Client: An exposed strand edge offers backbone groups that need hydrogen-bond partners, among greasy side chains that need cover from water. How does a binder supply both? My target is a UspA domain-containing protein from Selaginella moellendorffii, possibly just one domain of it.

The target sequence is: MTRNVGIAIDLSPTSRYALRWALEHFARDGDHIFVLVVRKKEGEDTALFEKAGTPLIPMHDYDEHVLDKYGIQPDPEVFATIREHREKKKFAVDGKVYYGDAREKIIEAVGDLKLDLLVLGSRGLGTVKRALLGSVSNYVINNAPCPVTVVKLPESQSNS

The starting minibinder, 76 residues long, is: MESKEEKRERVRREIEEAIKRLREEAKKRGGAYSYLFKNVDLELFVEVLDELLPDNVVYVVIKDGDKKNIYLLAVQ

The predicted pose of the binder on its target:
Amino acid sequence: MTRNVGIAIDLSPTSRYALRWALEHFARDGDHIFVLVVRKKEGEDTALFEKAGTPLIPMHDYDEHVLDKYGIQPDPEVFATIREHREKKKFAVDGKVYYGDAREKIIEAVGDLKLDLLVLGSRGLGTVKRALLGSVSNYVINNAPCPVTVVKLPESQSNS
Amino acid sequence: MESKEEKRERVRREIEEAIKRLREEAKKRGGAYSYLFKNVDLELFVEVLDELLPDNVVYVVIKDGDKKNIYLLAVQ
């Protein structure tokens, strides 16, 4: 049975843990995985995508010139993680980048992509106050029209 | 009447017991891998879960009308 699974990441090293976790432990054969990234509106290169985000980007077979048009710098660790897990399981993986407020855009992605469920990272109290990251997670948990799976992110020492 | 602190401590104990049970069942082949909390105070439960959640347990928030349910899931 096919599921549309959204995995929201912010491309930080700790956020990529949620992606690796979801692909290893949560994804099933036949799933369609959508890797969701929300960036701030910065500059003219993103103007075409401000309302609906980028077109879907096949994550295992992308073209770097296409990403340049979207104003996206590829993250080689994300792509390597996806390739590694696709060798073990039969799922489709597409990326989609949105521009704007992460709280609003993640919710919009549920309808846009007909997501059956979302996966998010959340941090423990030991390293970072929940106000910054928890604000997005709490908003999505309270407002998403689909089930939301929350994965604890590893502790990190970071400037935020 | 139960204070905010007493409610938080009760919720903490409930979650600790659920995590303990999930870990015990994860050690047993074929055991239960989920634990359900129905109609929770979502903000409080998530706050305590974020403090206590071990690396091998995740939670799923599901809305049923105005009610919010949380499943704890053991993973390997």
């Amino acid at each position: 049975m096919t599921r549309n699974v959204g995995i929201a990441i912010d491309l930080s090293p700790t956020s990529r843990y949620a992606l690796r976790w979801a692909l290893e432990h949560f994804a099933r054969d036949g799933d369609h995985i959508f890797v969701l990234v929300v960036r701030k509106k910065e500059g003219e290169d993103t103007a075409l995508f401000e309302k609906a985000g980028t077109p879907l980007i096949p994550m295992h077979d992308y073209d770097e010139h296409v990403l340049d048009k979207y104003g996206i710098q590829p993250d080689p660790e994300v792509f390597a993680t996806i390739r590694e897990h696709r060798e073990k399981k039969k799922f489709a993986v597409d990326g989609k980048v949105y521009y704007g407020d992460a709280r609003e855009k993640i919710i919009e992605a549920v309808g846009d992509l007909k997501l059956d469920l979302l996966v998010l990272g959340s941090r423990g109290l030991g390293t970072v106050k929940r106000a910054l990251l928890g604000s997005v997670s709490n908003y999505v948990i309270n407002n998403a029209p689909c089930p939301v799976t929350v994965v604890k992110l590893p502790e990190s020492q970071s400037n935020s | 009447m139960e204070s905010k602190e007493e409610k938080r401590e009760r919720v903490r104990r409930e979650i600790e017991e659920a995590i303990k049970r999930l870990r015990e069942e994860a050690k047993k082949r074929g055991g239960a891998y989920s634990y359900l909390f129905k109609n929770v105070d979502l903000e409080l439960f998530v706050e305590v879960l974020d403090e206590l959640l071990p690396d091998n347990v995740v939670y799923v928030v599901i809305k049923d009308g105005d009610k919010k349910n949380i499943y704890l899931l053991a993973v390997q």

Consultant: In the starting model, the binder's second strand runs along the target's, with binder Tyr59 and Val61 making backbone hydrogen bonds to target Val150 and Val148. All structures and binding effects here are computed, not measured, and may be mistaken. Mutations are always in the binder, and each variant is made from the running best and compared with it.

Client: Take Val60His with Lys68Asn. Val60 rests on target Thr149, and Lys68 grazes target Asn142. Is this a worse binder than the starting design?

Consultant: Yes, it is predicted to bind worse. No reliable pose emerges. Histidine may be too bulky for that spot on the strand, but either mutation could be responsible.

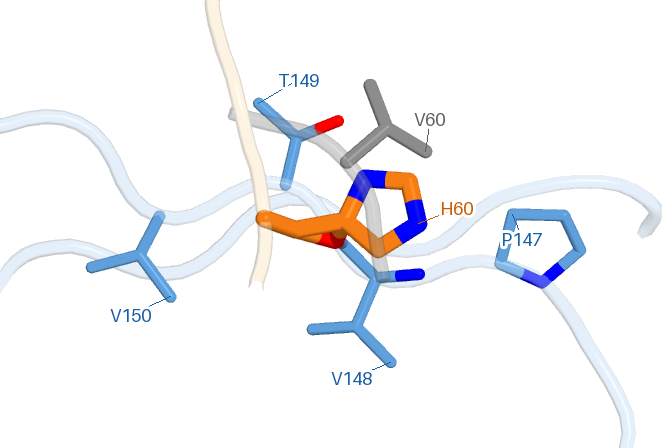
Val60His near target Pro147 to Val150, with the old side chain gray, the new one orange and target residues blue. Here and below, any dashes link polar atoms that lie close in one sampled model; a bond that most other predictions lack is treated as absent in the text.

Client: What's the verdict on Asp50Gln with Leu53Gln? Asp50, in the second helix, brushes target Ser122, Gly124 and Leu125, while loop residue Leu53 lies against target Lys152.

Consultant: Unfavourable, with weaker predicted binding and an uncertain placement. Leucine can cover the hydrocarbon stem of a lysine, which polar glutamine probably does less well. Losing the aspartate's charge may also matter.

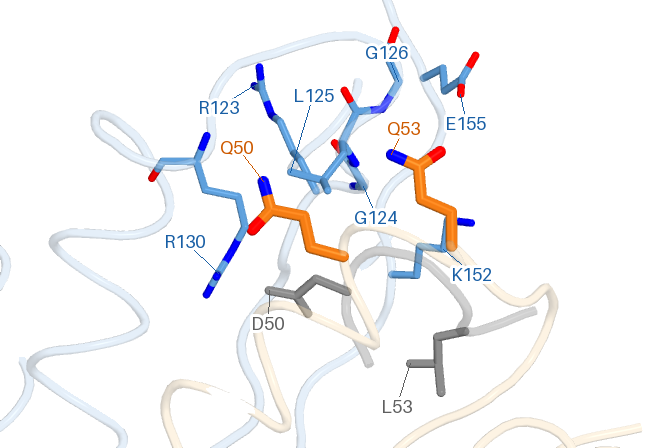
Asp50Gln and Leu53Gln laid onto the earlier pose, near target Gly124, Leu125 and Lys152.

Client: Is the variant with Leu53Phe and Val61Ile a weaker or stronger partner? Besides its backbone bond, Val61 touches target Ile141.

Consultant: Apparently neither, by prediction. Ile61 keeps valine's contacts, and Phe53 meets target Glu155 as the pose shifts. Binder Asn56 gains target Tyr17 and Pro154, and binder Val57 pairs with the backbone of target Lys152. Meanwhile, binder Val58 and Val75 lose target Thr149 and Trp21, respectively. Gains and losses may cancel, and the starting design stays.

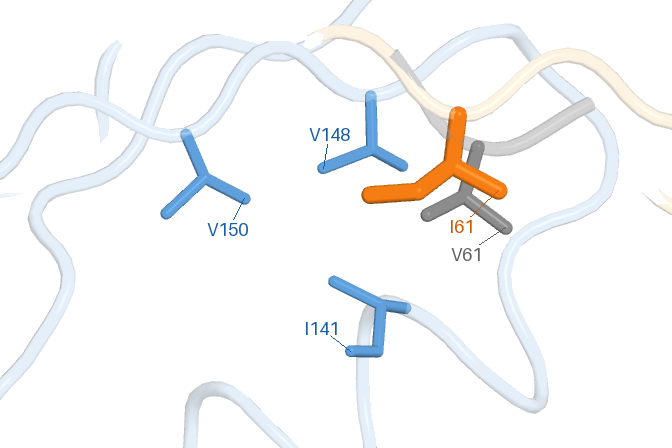
Val61Ile beside target Ile141, Val148 and Val150.

Client: Ile62, on the pairing strand, leans on target Pro147. Is the binder worse after Ile62Trp?

Consultant: No, it is expected to bind about the same. Tryptophan lies on the same proline and finds no new partner, so its extra surface seems to go unused.

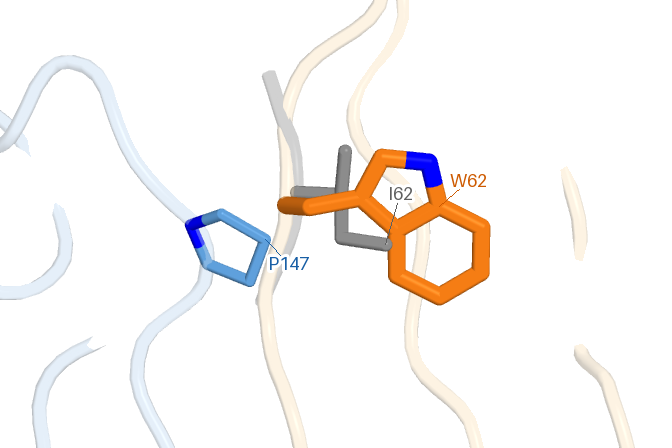
Ile62Trp next to target Pro147.

Client: What about Val60Phe with Val75Phe? Those valines contact target Thr149 and Trp21, respectively.

Consultant: Unfavourable: modelled binding weakens, and the binder has no dependable position. As with histidine, a ring at 60 might crowd the paired strands, though the added bulk at 75 could equally be the trouble.

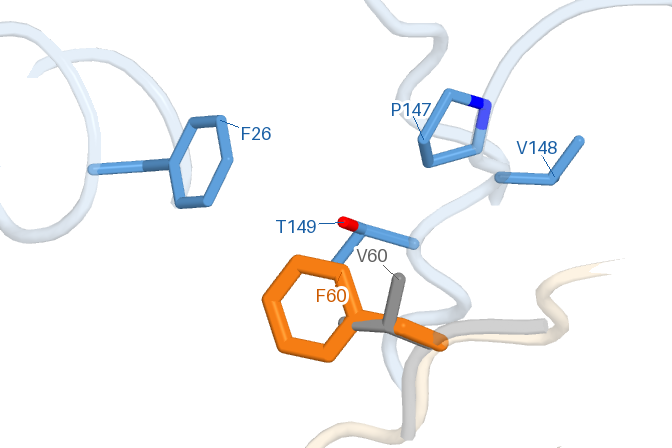
Val60Phe laid onto the earlier pose, near target Phe26, Pro147 and Thr149.

Client: Glu51, in the second helix, has no lasting contact with the target. Does Glu51Asp make a weaker or stronger partner?

Consultant: Neither, the prediction suggests. Asp51 just reaches target Lys152, binder Leu42 picks up target Asn142, and binder Val58 leaves target Thr149. Keeping the same charge at the fringe probably changes little.

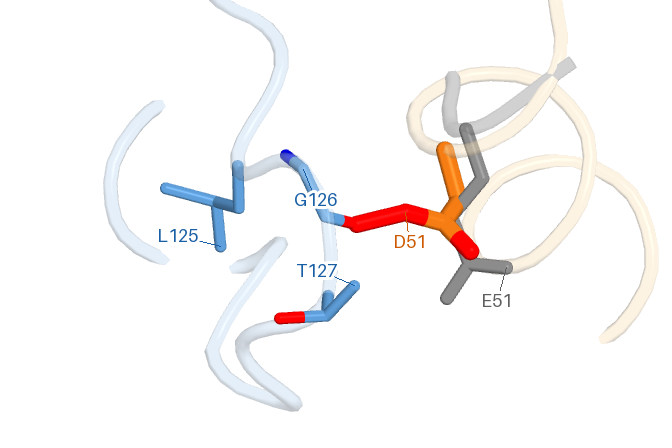
Glu51Asp with target Leu125, Gly126 and Thr127.

Client: Val58 nestles against target Trp21, Thr149 and Val151, and Val61 against target Ile141. Is the binder worse with Val58Met and Val61Tyr?

Consultant: Yes, computed binding is worse, with no convincing arrangement. Both mutations replace a compact, strand-favouring residue with a longer one, which could push the backbones apart. Their effects can't be separated.

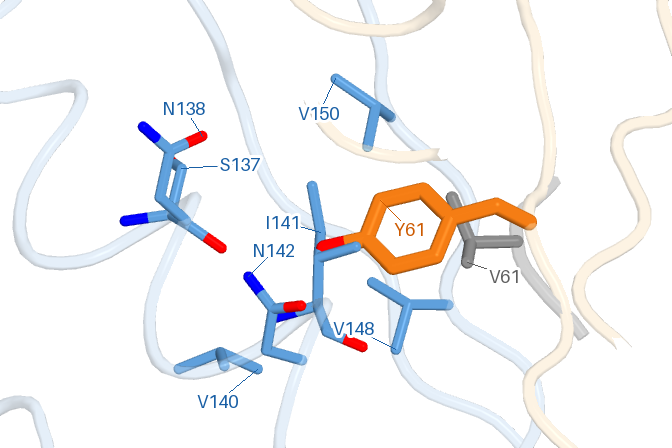
Val61Tyr laid onto the earlier pose, near target Ile141, Val148 and Val150.

Client: What's the verdict on Leu53Arg alone, at the contact with target Lys152?

Consultant: Unfavourable, with weaker binding expected. The pose is unresolved, but a positive charge beside lysine is a plausible cost. A preference for nonpolar residues here would also fit the glutamine and phenylalanine variants.

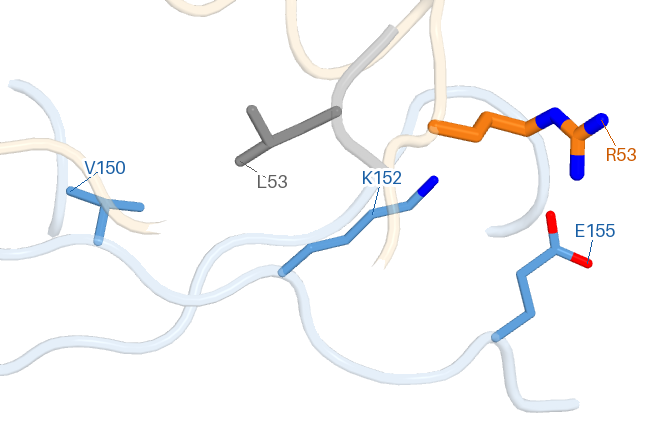
Leu53Arg laid onto the earlier pose, near target Val150, Lys152 and Glu155.

Client: Is Val58Ile a weaker or stronger partner? It adds one carbon where valine meets target Trp21, Thr149 and Val151.

Consultant: Weaker, it appears from the model, which yields no trustworthy complex. Since the chemistry hardly changes, I infer a tight space, consistent with the methionine variant.

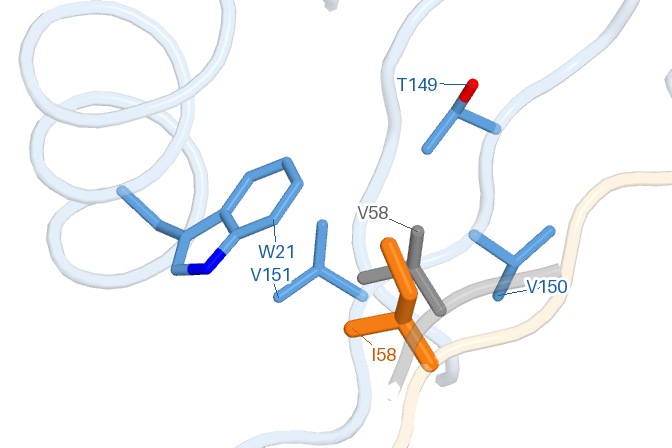
Val58Ile among target Trp21, Thr149, Val150 and Val151.

Client: Val46, in the second helix, makes no consistent target contact. Is the binder worse after Val46Leu?

Consultant: Yes, it is predicted to bind worse, and its placement is doubtful. The contacts don't explain this; leucine might disturb how the helix sits.

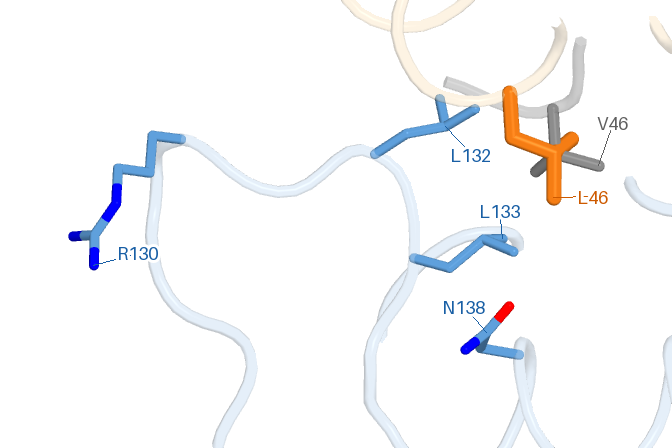
Val46Leu near target Leu132, Leu133 and Asn138.

Client: Tyr59 both covers target Val150 and bonds to its backbone. What's the verdict on Tyr59Arg?

Consultant: Unfavourable, with weaker computed binding and no settled pose. Arginine could make the same backbone bond, so the loss more likely reflects the side chain: a flexible, charged one replaces a broad ring over a greasy residue.

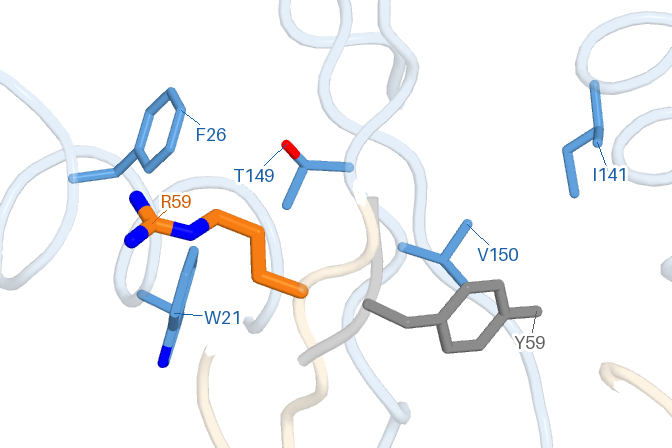
Tyr59Arg laid onto the earlier pose, near target Ile141, Thr149 and Val150.

Client: Leu42, in the second helix, presses on target Ile141, and Leu53 on target Lys152. Is Leu42Lys with Leu53Gln weaker or stronger?

Consultant: Weaker, by prediction, without a credible docking position. Both mutations make a hydrophobic contact polar, and burying lysine against isoleucine would be costly. Leu53Gln appears in another weakened variant, so I can't single out Lys42.

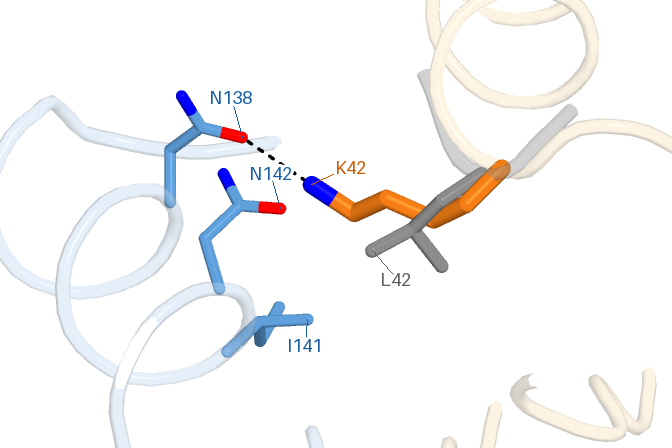
Leu42Lys beside target Asn138, Ile141 and Asn142.

Client: Lys63, at the end of the pairing strand, hydrogen-bonds to the backbone of target Asn142. Is the binder worse after Lys63Pro?

Consultant: No, it is predicted to bind far better, and this becomes the running best. Pro63 settles against target Pro145 and Cys146, and the pose shifts. Binder Lys68 takes over the bond to the target's Asn142 backbone, binder Leu42 gains that same residue, and binder Leu53 leaves target Lys152. Proline probably supplies a nonpolar fit to the target's loop and stiffens the strand's end, while the polar bond survives through another lysine.

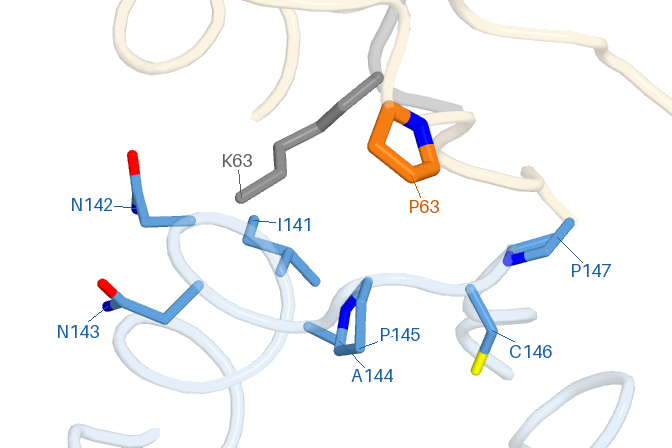
Lys63Pro beside target Asn142, Pro145, Cys146 and Pro147.

Client: With Pro63 in place, what's the verdict on Tyr59Ile with Lys68Leu? Tyr59 lies on target Val150, and Lys68, on the third strand, now touches and bonds to target Asn142.

Consultant: Strongly unfavourable, with much weaker predicted binding. No pose is dependable. Leucine's side chain cannot donate that hydrogen bond, and isoleucine offers less cover than tyrosine; either might contribute.

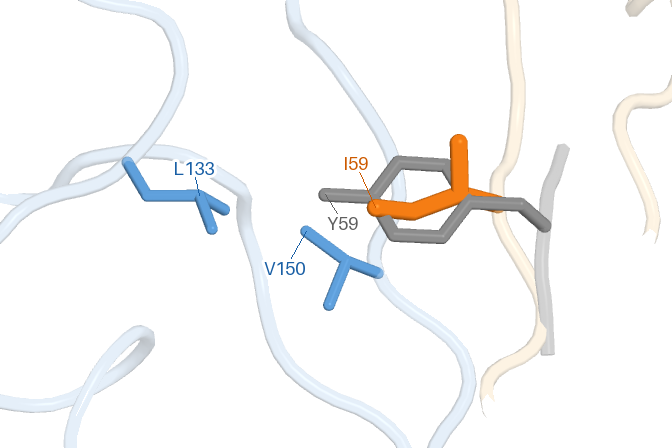
Tyr59Ile near target Leu133 and Val150.

Client: And Tyr59Met with Lys68Leu, at those same contacts: weaker or stronger?

Consultant: Much weaker, it appears in the model, again with the placement in doubt. Flexible methionine doesn't rescue the combination. The shared Lys68Leu is a suspect, but both variants also lack the aromatic ring.

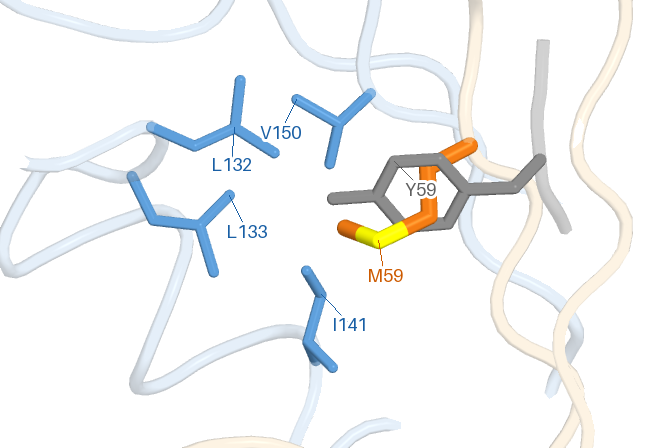
Tyr59Met near target Leu132, Leu133, Ile141 and Val150.

Client: In the running best, Val46 touches target Leu133. Is the binder worse with Val46Ala and Lys68Ile, the latter at the bond to target Asn142?

Consultant: Yes, it is expected to bind far worse, and no clear complex emerges. Tyr59 is intact here, which adds to the suspicion that Lys68 matters. However, alanine may also leave a gap against the target's leucine.

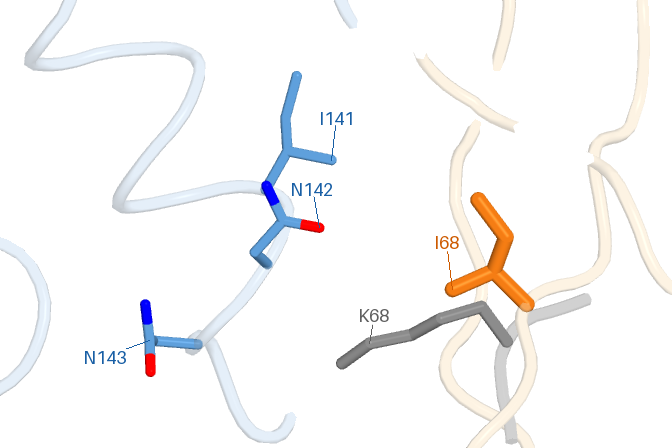
Lys68Ile near target Ile141, Asn142 and Asn143.

Client: What's the verdict on Val61Thr, where valine contacts target Ile141 and pairs with target Val148?

Consultant: Unfavourable, with weaker modelled binding, although Thr61 keeps both interactions. Threonine has nearly valine's shape, so the likely cost is a hydroxyl shielded from water without a bonding partner. Nonpolar isoleucine, by contrast, seems tolerated here.

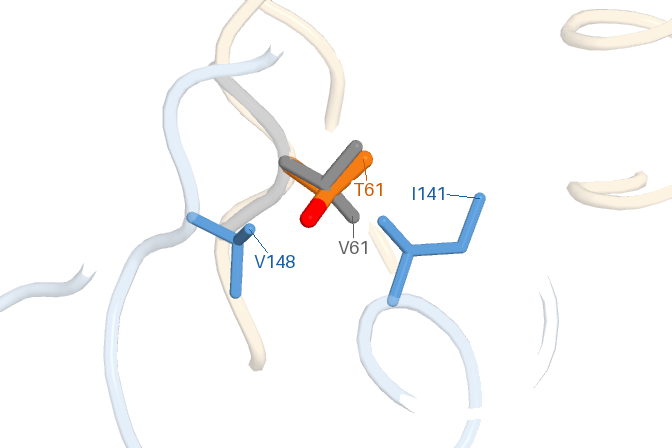
Val61Thr beside target Ile141 and Val148.

Client: Is Tyr35Ile with Val60Thr weaker or stronger? Tyr35, on the first strand, has no regular target contact, while Val60 now rests on target Pro147 and Thr149.

Consultant: Stronger, the prediction suggests, and both mutations join the running best. Thr60 keeps those contacts, adds target Val148 and hydrogen-bonds to target Thr149. Binder Pro63 also reaches target Pro147. Unlike at 61, the threonine finds a polar partner, and it stays compact. Ile35 remains off the interface but could help the fold, so the credit can't be assigned to Thr60 alone.

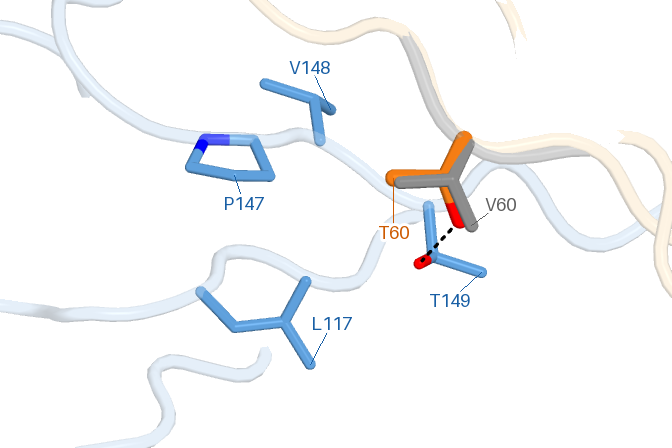
Val60Thr with target Leu117, Pro147, Val148 and Thr149.

Client: Loop residue Asp55 sits against target Pro154. Is the binder worse after Asp55Gln?

Consultant: No, predicted binding is about the same. Gln55 keeps the proline contact, which apparently doesn't depend on charge. The running best retains aspartate.

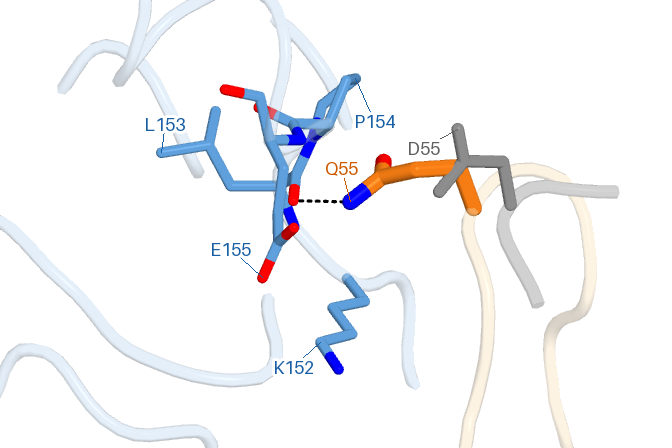
Asp55Gln near target Lys152, Pro154 and Glu155.

Client: Which design comes out best overall?

Consultant: The one carrying Tyr35Ile, Val60Thr and Lys63Pro. It is predicted to bind far better than the start, with a confidently modelled interface.

Its sequence is: MESKEEKRERVRREIEEAIKRLREEAKKRGGAYSILFKNVDLELFVEVLDELLPDNVVYTVIPDGDKKNIYLLAVQ

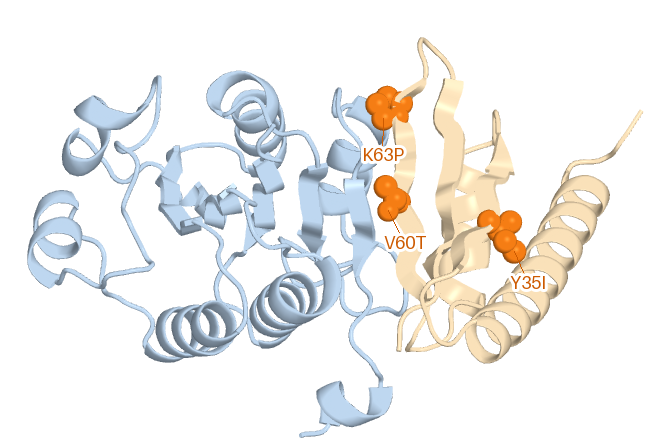
The final complex, with the target pale blue, the binder pale orange and side chains that differ from the start as orange spheres.

Client: So what does this target want from a binder?

Consultant: The predictions favour a closely fitted strand, paired through binder positions 59 and 61 to target Val150 and Val148. Along it, they favour valine at 58 against target Trp21, tyrosine at 59, and a compact nonpolar residue at 61 against target Ile141. Threonine suits 60, where target Thr149 offers a hydrogen bond. The clearest gain comes from proline at 63, against target Pro145 to Pro147.

Around that strand, the model has binder Leu42 and Val46 covering target Ile141 and Leu133, and binder Leu73 and Val75 meeting target Phe26 and Trp21. Lysine looks worth keeping at 68 for the target's Asn142 backbone, though it is never changed alone. Binder positions 51, 55 and 62 tolerate the substitutions seen, without gain.

The predictions argue against extra bulk at 58, resizing 46, arginine at 53 or 59, and an unpartnered hydroxyl at 61. Less certainly, since they come with other mutations, they also discourage rings at 60 or 61 and a charge at 42.